Client: The target is a bacterial protein containing a CHC2-type zinc finger domain. What is its site like?

Consultant: It has a helical face, mixing hydrophobic and charged side chains, and a patch of strands and loops. Every verdict on binding here, like every structure, comes from computation rather than experiment.

Client: The target sequence is: MAQRYSREELQRLRNKVLVNDVIVHILDMPSKVRDGYLRFLCPLCSEFLTACNPRTNLARCFRCERNFNPIDLVMVVKGLNFREAVEFLQDMEQRLGR

The starting minibinder, 87 residues long, is: PPLTESEKAYKQAQLEKIADDPKLKKFYELLQKKMTEEDEAALVRVMANIGNPAYYEALTPKQKKLYRLYTWFMFDPGNTSFLEELQ

Computed backbone of the complex, before any changes:
């Protein structure tokens, strides 16, 4: 079983991969800017009662009371487990030329 | 019931994030005083299985309150009202 990531890589995926970019560009989730904040369609309850906090790099659905970091969004939207979601993000970054 | 290997990996990643930030660490220490090991495991299961609503729905009222405090603080640590609820 090959280890494809480290503590530093997990920290990078949670903090340096912006949750807004995952929503808008990587997963192409329904989203809009309202009142200066990115709102996204919650993948669990299909409501726009959501926000993204750039200071913590988390998305939240206030109806579901769930936070999503970039890995969490991939898990829910693509139906992947934690390991698969990490690999998905690593692959998407390589394909996007970085 | 014990956490699965995937759930343990998720928990470890969360603990490392918390340990790297003194404000999160202080908050989590306060939260742990209100939790049993079973409570903590239940919260981890919800987060590690985020796409399955059954885990959240299975939480006790106490665990839902702890989960709400945890997730709000992690989302917006600048909101000190949640620290007051722990004290």
């Amino acid at each position: 079983m090959a280890q494809r990531y480290s503590r530093e890589e997990l920290q990078r995926l949670r903090n340096k991969v912006l949750v807004n970019d995952v929503i808008v560009h990587i997963l192409d989730m329904p989203s809009k800017v309202r009142d200066g904040y990115l709102r996204f369609l919650c993948p669990l309850c299909s409501e726009f009662l959501t926000a993204c906090n750039p200071r913590t790099n988390l998305a939240r659905c206030f109806r579901c009371e769930r936070n999503f970091n970039p890995i969490d969004l991939v898990m829910v939207v693509k139906g992947l487990n934690f390991r698969e979601a990490v690999e998905f993000l690593q692959d998407m970054e390589q394909r996007l030329g970085r | 019931p014990p956490l699965t290997e995937s759930e343990k990996a998720y928990k470890q990643a969360q603990l490392e994030k918390i340990a790297d930030d003194p404000k999160l660490k202080k908050f989590y220490e306060l939260l742990q005083k209100k939790m049993t090991e079973e409570d903590e495991a239940a919260l981890v299961r919800v987060m590690a299985n985020i796409g399955n609503p059954a885990y959240y729905e299975a939480l006790t009222p106490k665990q839902k309150k702890l989960y709400r405090l945890y997730t709000w603080f992690m989302f917006d640590p600048g909101n000190t009202s949640f620290l007051e609820e722990l004290q």

Each variant is compared with the incumbent, the best design so far. Is the I50W variant a poorer binder than the start?

Consultant: The binder's Ile50, in a loop, rests against target Arg66, Phe68, Asp72 and Val76. Yes, it is predicted to be far poorer. No reliable complex emerges, perhaps because tryptophan is too bulky for that space.

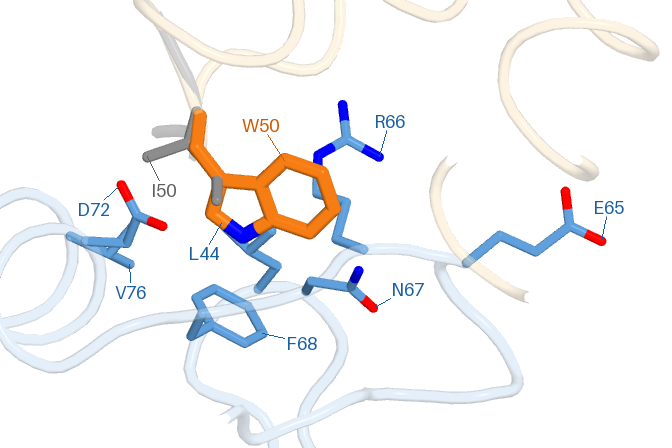
I50W laid onto the earlier pose near target Phe68, Asp72 and Val76, with the old side chain gray, the new one orange and target residues blue. The close-ups each come from a single predicted structure, whose polar contacts are dashed; the text goes by what most predictions agree on, which may be fewer bonds.

Client: Gain, loss or no change from F75L?

Consultant: Phe75, on binder helix 5, lies against target Ala51, Cys52, Asn53, Leu58, Ala59, Arg60 and Phe62, with backbone hydrogen bonds to Asn53 and Thr56. A large predicted loss. The binder finds no convincing placement; leucine may cover too little of this broad patch.

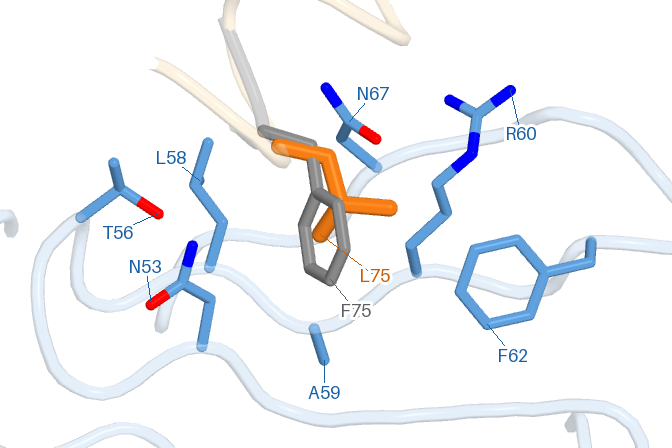
F75L overlaid on the earlier pose, beside target Leu58, Arg60 and Phe62.

Client: What happens to binding in the F75V variant?

Consultant: This replaces the same ring on the target's strands. Predicted binding falls sharply, leaving no dependable pose. Valine is shorter still and suits helices poorly, either of which could matter.

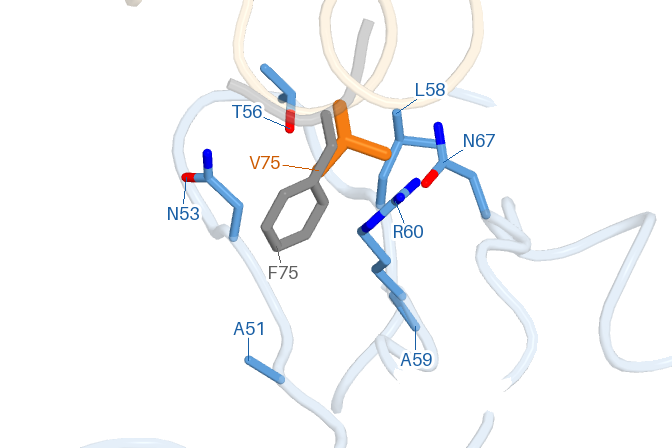
F75V on the earlier pose, near target Asn53, Leu58 and Arg60.

Client: Is Y67R bad news for binding?

Consultant: Tyr67, on binder helix 5, only grazes target Glu65 and Arg66. Yes, the prediction is very bad news. No clear complex forms, which such faint contacts don't explain; the tyrosine may support the binder's own fold.

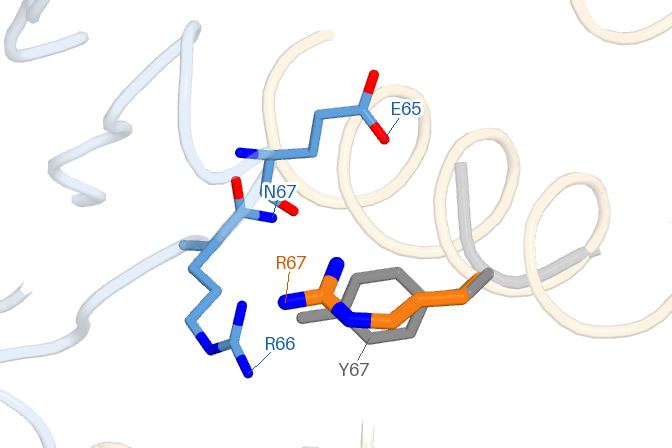
Y67R on the earlier pose, beside target Glu65, Arg66 and Asn67.

Client: Is Y67R+D76N a poorer binder than the incumbent?

Consultant: Alongside Tyr67, this changes the binder's loop residue Asp76, which brushes target Asn53. Yes, it is computed to be far poorer. The pose is again uncertain, so removing that negative charge apparently cannot offset Y67R.

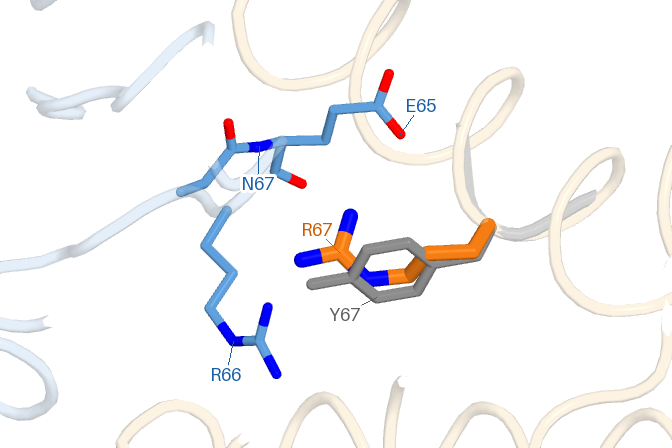
Y67R from Y67R+D76N, overlaid on the earlier pose near target Glu65 and Arg66.

Client: Gain, loss or no change from D20N+W72I?

Consultant: Asp20, on binder helix 1, forms a salt bridge with target Arg7, while Trp72, on helix 5, leans on target Arg60 and Phe62. A large modelled loss, with no settled pose. The missing charge, the branched isoleucine or both could be responsible.

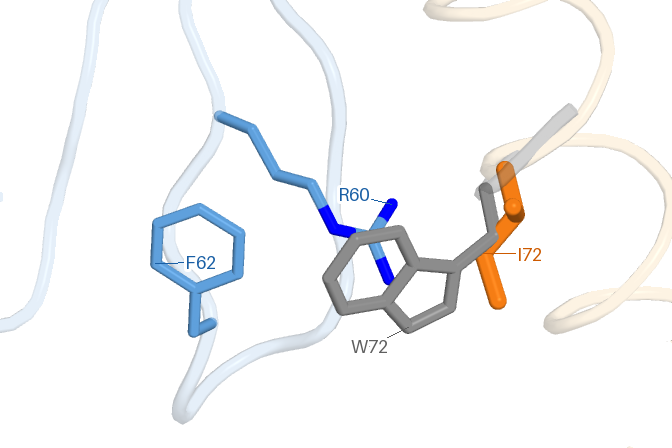
W72I on the earlier pose, beside target Arg60 and Phe62.

Client: What happens to binding with Y10R+A13L?

Consultant: On binder helix 1, Tyr10 hydrogen-bonds to target Asp72 and meets Phe82; Ala13 just reaches target Leu10, Arg14 and Phe82. Binding is expected to drop steeply. No trustworthy pose remains. Arginine may replace the ring poorly, but the swaps cannot be separated.

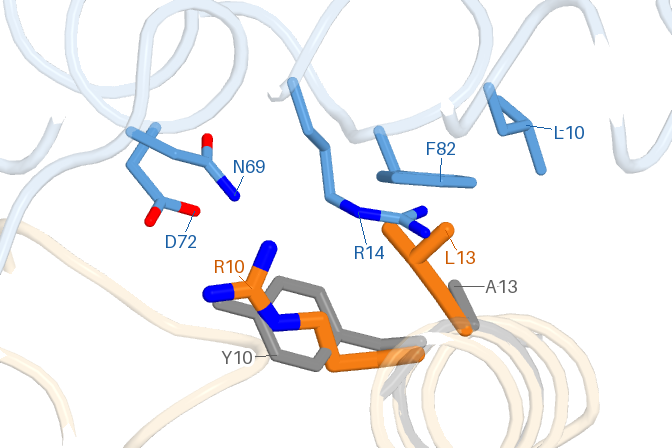
Y10R+A13L on the earlier pose, near target Leu10, Arg14, Asp72 and Phe82.

Client: Is E16K bad news for binding?

Consultant: Glu16, on binder helix 1, lies against target Arg7. Yes, predicted binding is far worse. The binder has no clear placement, plausibly because lysine puts a positive charge beside that arginine.

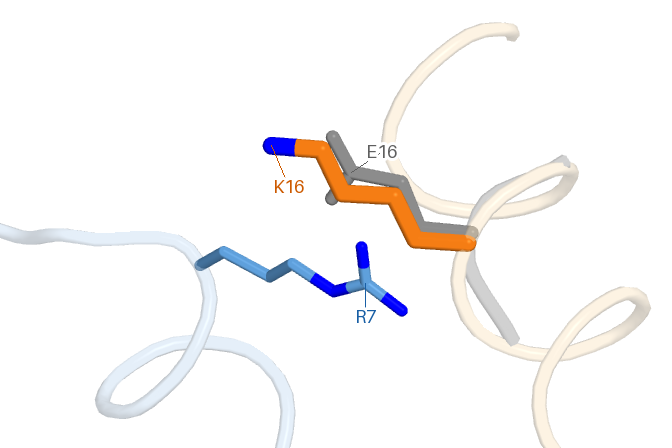
E16K overlaid on the earlier pose, next to target Arg7.

Client: Does E16G+D20Q bind more poorly than the incumbent?

Consultant: These are the two binder acids that meet target Arg7. Yes, far more poorly in the prediction, without a credible pose. Losing both charges probably removes attraction, and glycine may also loosen the helix.

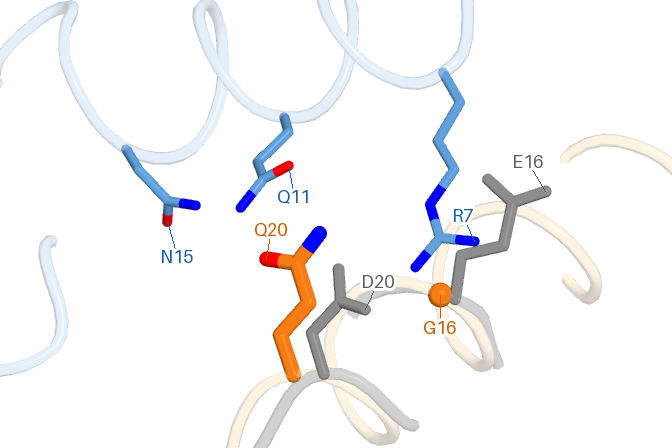
E16G+D20Q on the earlier pose, near target Arg7, Gln11 and Asn15.

Client: Gain, loss or no change from E16S+R68Y?

Consultant: Binder Glu16 contacts target Arg7, and Arg68, on binder helix 5, makes a salt bridge with target Glu65. Essentially no predicted change, so the start remains the incumbent. Ser16 skims target Arg7 and Gln11, and Tyr68 rests on Glu65 without the charge pairing. Binder Asp20 loses its bridge to Arg7, and Ile50 its contact with target Arg66. Neither salt bridge seems indispensable here.

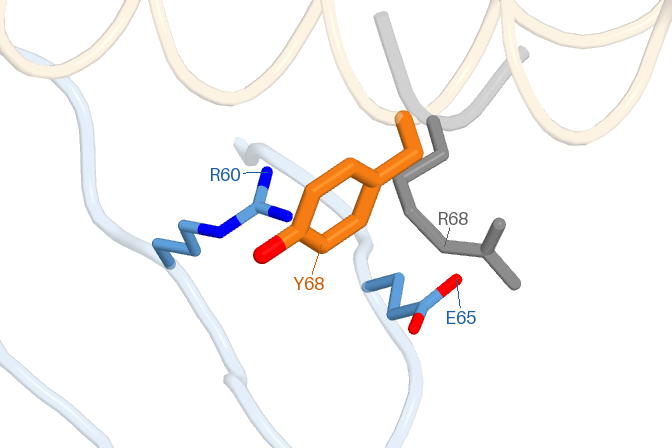
R68Y beside target Arg60 and Glu65.

Client: What happens to binding in the A13M variant?

Consultant: Binder Ala13 scarcely reaches target Leu10, Arg14 and Phe82. Predicted binding rises greatly, and this becomes the incumbent. Met13 settles against all three, and binder Lys17 gains contact with Arg14. The long, flexible, nonpolar side chain probably fills space that alanine leaves empty. The earlier loss with leucine here may reflect its branched shape or the accompanying Y10R.

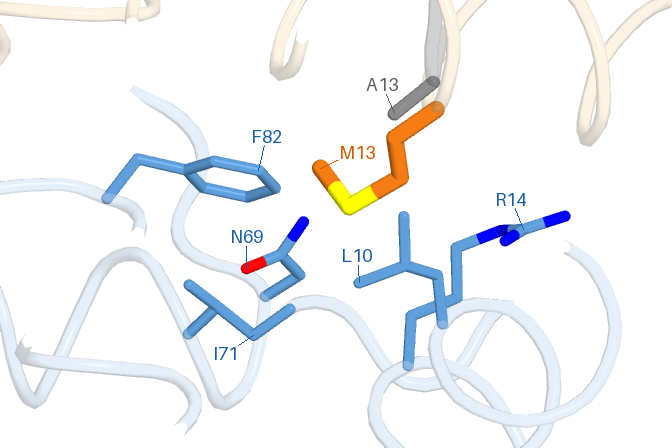
A13M among target Leu10, Arg14, Ile71 and Phe82.

Client: Is Y10E+F75P bad news for binding?

Consultant: Binder Tyr10 now touches target Asp72, Met75 and Phe82, while Phe75 covers the strand patch. Yes, a severe computed loss, with no reliable complex. Glutamate could repel Asp72, and proline could distort the hydrogen-bonded backbone at position 75; either might suffice.

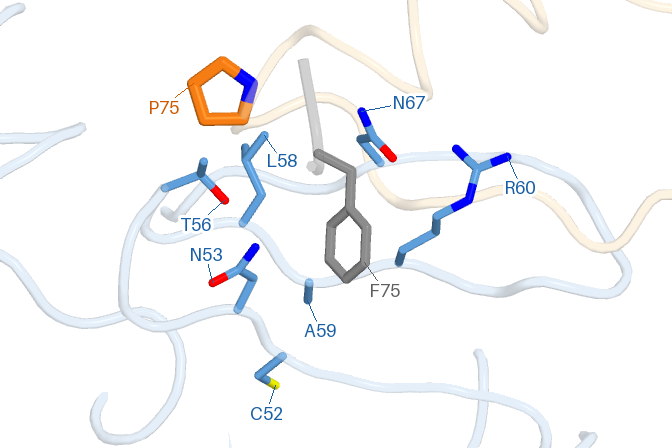
F75P on the earlier pose, near target Asn53, Thr56 and Leu58.

Client: Is M74L+F75H a poorer binder than the incumbent?

Consultant: Binder Met74, next to Phe75 and its strand patch, lightly touches target Thr56, Leu58 and Asn67. Yes, it is predicted to be far poorer. Leu74 keeps those light contacts. His75 retains the backbone hydrogen bonds but gives up target Ala51, Cys52 and Phe62. Binder Ala9 also loses target Phe82, and the Asp20 salt bridge goes. The smaller, more polar ring may contribute, though M74L could share the blame.

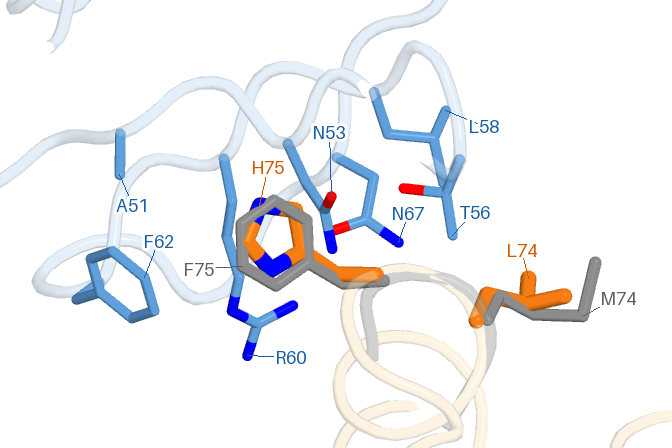
M74L+F75H beside target Asn53, Thr56, Leu58 and Arg60.

Client: Gain, loss or no change from M47S+W72G?

Consultant: Met47, on binder helix 3, grazes target Asp72 and Met75; binder Trp72 lies on target Arg60 and Phe62. A predicted gain, and both swaps join A13M in the incumbent. Ser47 stays marginal, and Gly72 only brushes Arg60. Elsewhere, binder Met13 reaches target Ile71, Arg68 gains packing against target Glu65, and binder Thr71 adds a backbone hydrogen bond to Arg60. Shedding bulk may let the binder seat more closely, as isoleucine at 72 perhaps cannot, but neither swap earns separate credit.

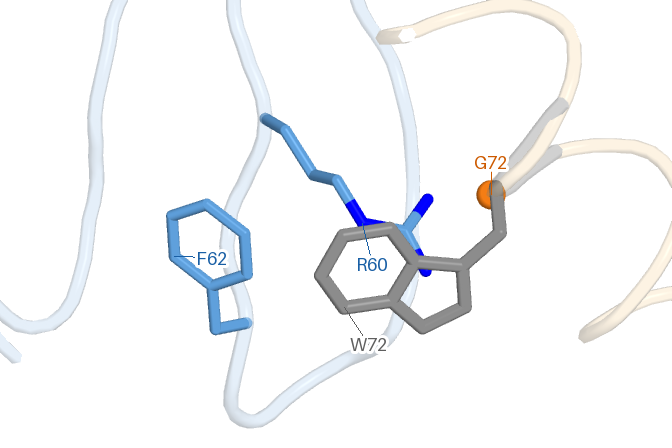
W72G beside target Arg60 and Phe62.

Client: What happens to binding with E5D+Y10F?

Consultant: On binder helix 1, Glu5 has no lasting target contact, while Tyr10 hydrogen-bonds to target Asp72 and lies against Met75 and Phe82. Binding is expected to go down. Neither new residue holds a steady contact, and binder Ala9 loses Phe82. Phenylalanine lacks only tyrosine's hydroxyl, suggesting that the hydrogen bond holds the ring in place, although E5D may contribute.

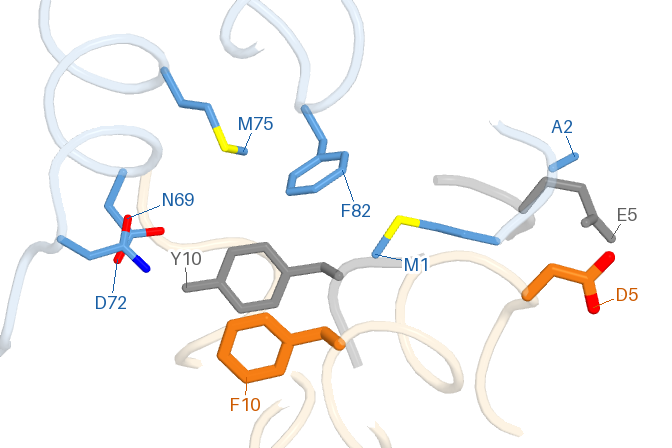
E5D+Y10F with target Asp72, Met75 and Phe82.

Client: Is A9L bad news for binding?

Consultant: Ala9, on binder helix 1, sits against target Phe82. No, the prediction is neither good nor bad, and the swap is not kept. Leu9 adds target Tyr5 and Arg83 to that contact, so touching more residues need not bring a benefit.

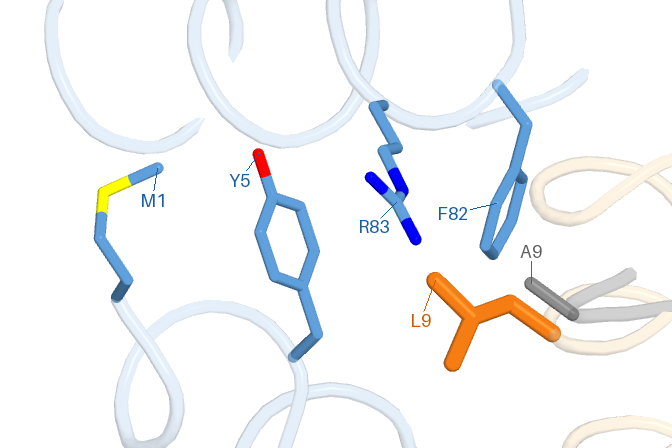
A9L near target Tyr5, Phe82 and Arg83.

Client: Is the F75Y variant a poorer binder than the incumbent?

Consultant: Binder Phe75 still spans the patch around target Leu58. No, it is modelled as equivalent, and phenylalanine stays. Tyr75 loses target Ala51 and Ala59 but keeps the other contacts and both backbone hydrogen bonds, probably because its ring fits similarly.

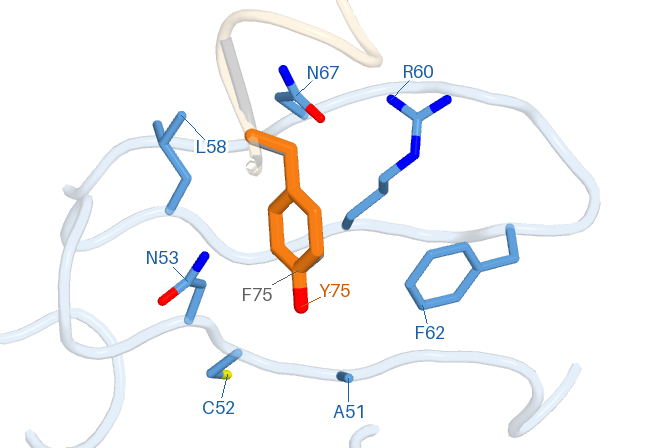
F75Y against target Cys52, Asn53, Leu58, Arg60 and Phe62.

Client: Gain, loss or no change from Q14E+F75E?

Consultant: Gln14, on binder helix 1, skims target Arg14 and Asn69; Phe75 occupies its usual patch. No appreciable computed change, so the incumbent stands. Glu14 forms a salt bridge with Arg14. Glu75 keeps the backbone bonds, adds a hydrogen bond to target Asn53 and lies along Leu58 and Arg60. Binder Met13 gains a backbone hydrogen bond to target Gln11, while binder Ala9, Lys17 and Tyr56 lose contacts. New polar interactions may offset the missing ring, or this incumbent may be more tolerant than earlier ones.

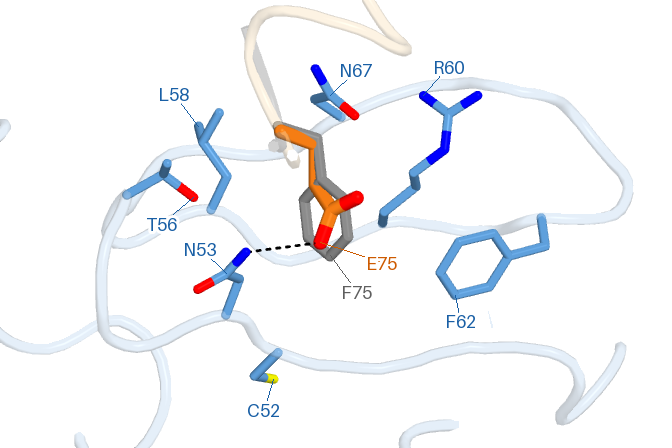
F75E near target Asn53, Leu58 and Arg60.

Client: What happens to binding in the L43M variant?

Consultant: Leu43, on binder helix 3, makes no persistent target contact. Predicted binding stays put, and leucine is retained. Met43 makes none either, as seems reasonable for a mild swap away from the interface.

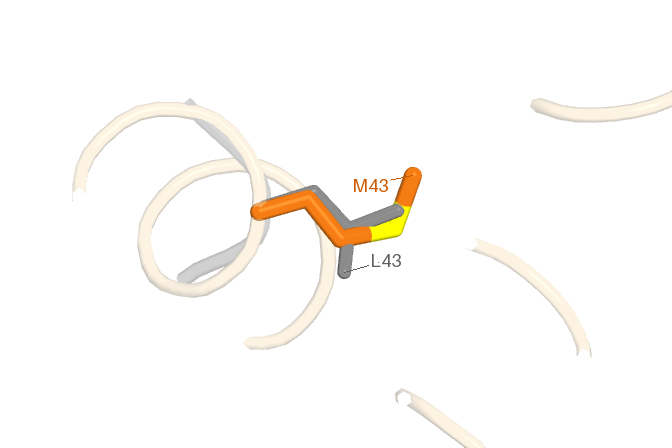
L43M, with no target residue close enough to draw.

Client: Which design is best overall?

Consultant: The one carrying A13M+M47S+W72G, predicted to bind far better than the start, with a confidently modelled interface. Its sequence is: PPLTESEKAYKQMQLEKIADDPKLKKFYELLQKKMTEEDEAALVRVSANIGNPAYYEALTPKQKKLYRLYTGFMFDPGNTSFLEELQ

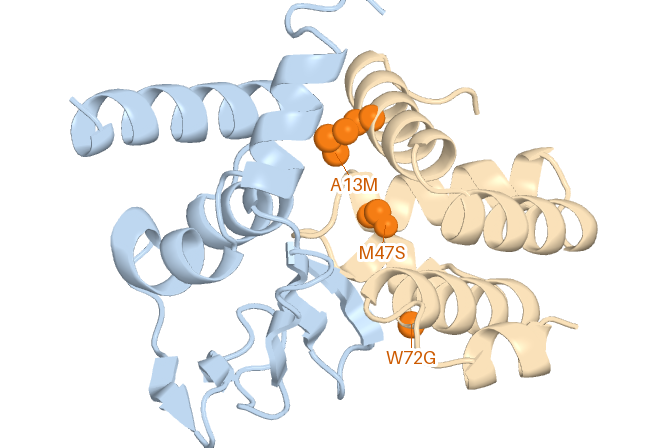
The final complex, target pale blue and binder pale orange, with A13M+M47S+W72G as orange spheres.

Client: What does this target want from a binder?

Consultant: On the helical face, the predictions favor methionine at binder position 13, against target Leu10, Arg14, Ile71 and Phe82, and tyrosine at 10, offering both a ring and a hydroxyl for target Asp72. Acids at binder positions 16 and 20 suit target Arg7, though serine at 16 is tolerated alongside R68Y.

On the strands, they favor phenylalanine or tyrosine at binder position 75, with backbone hydrogen bonds to target Asn53 and Thr56; glutamate holds level there in the company of Q14E. Binder Thr71 supplies hydrogen bonds to target Arg60, Glu65 and Asn67, and binder Ile50 provides a medium-sized hydrophobic contact with target Phe68 and Met75. Small residues at binder positions 47 and 72 are favored as a pair.

The predictions argue against tryptophan at binder position 50, lysine at 16, arginine at 67, and leucine or valine at 75. Histidine or proline at 75 and replacements for Tyr10 also look risky, although that evidence comes only from paired swaps.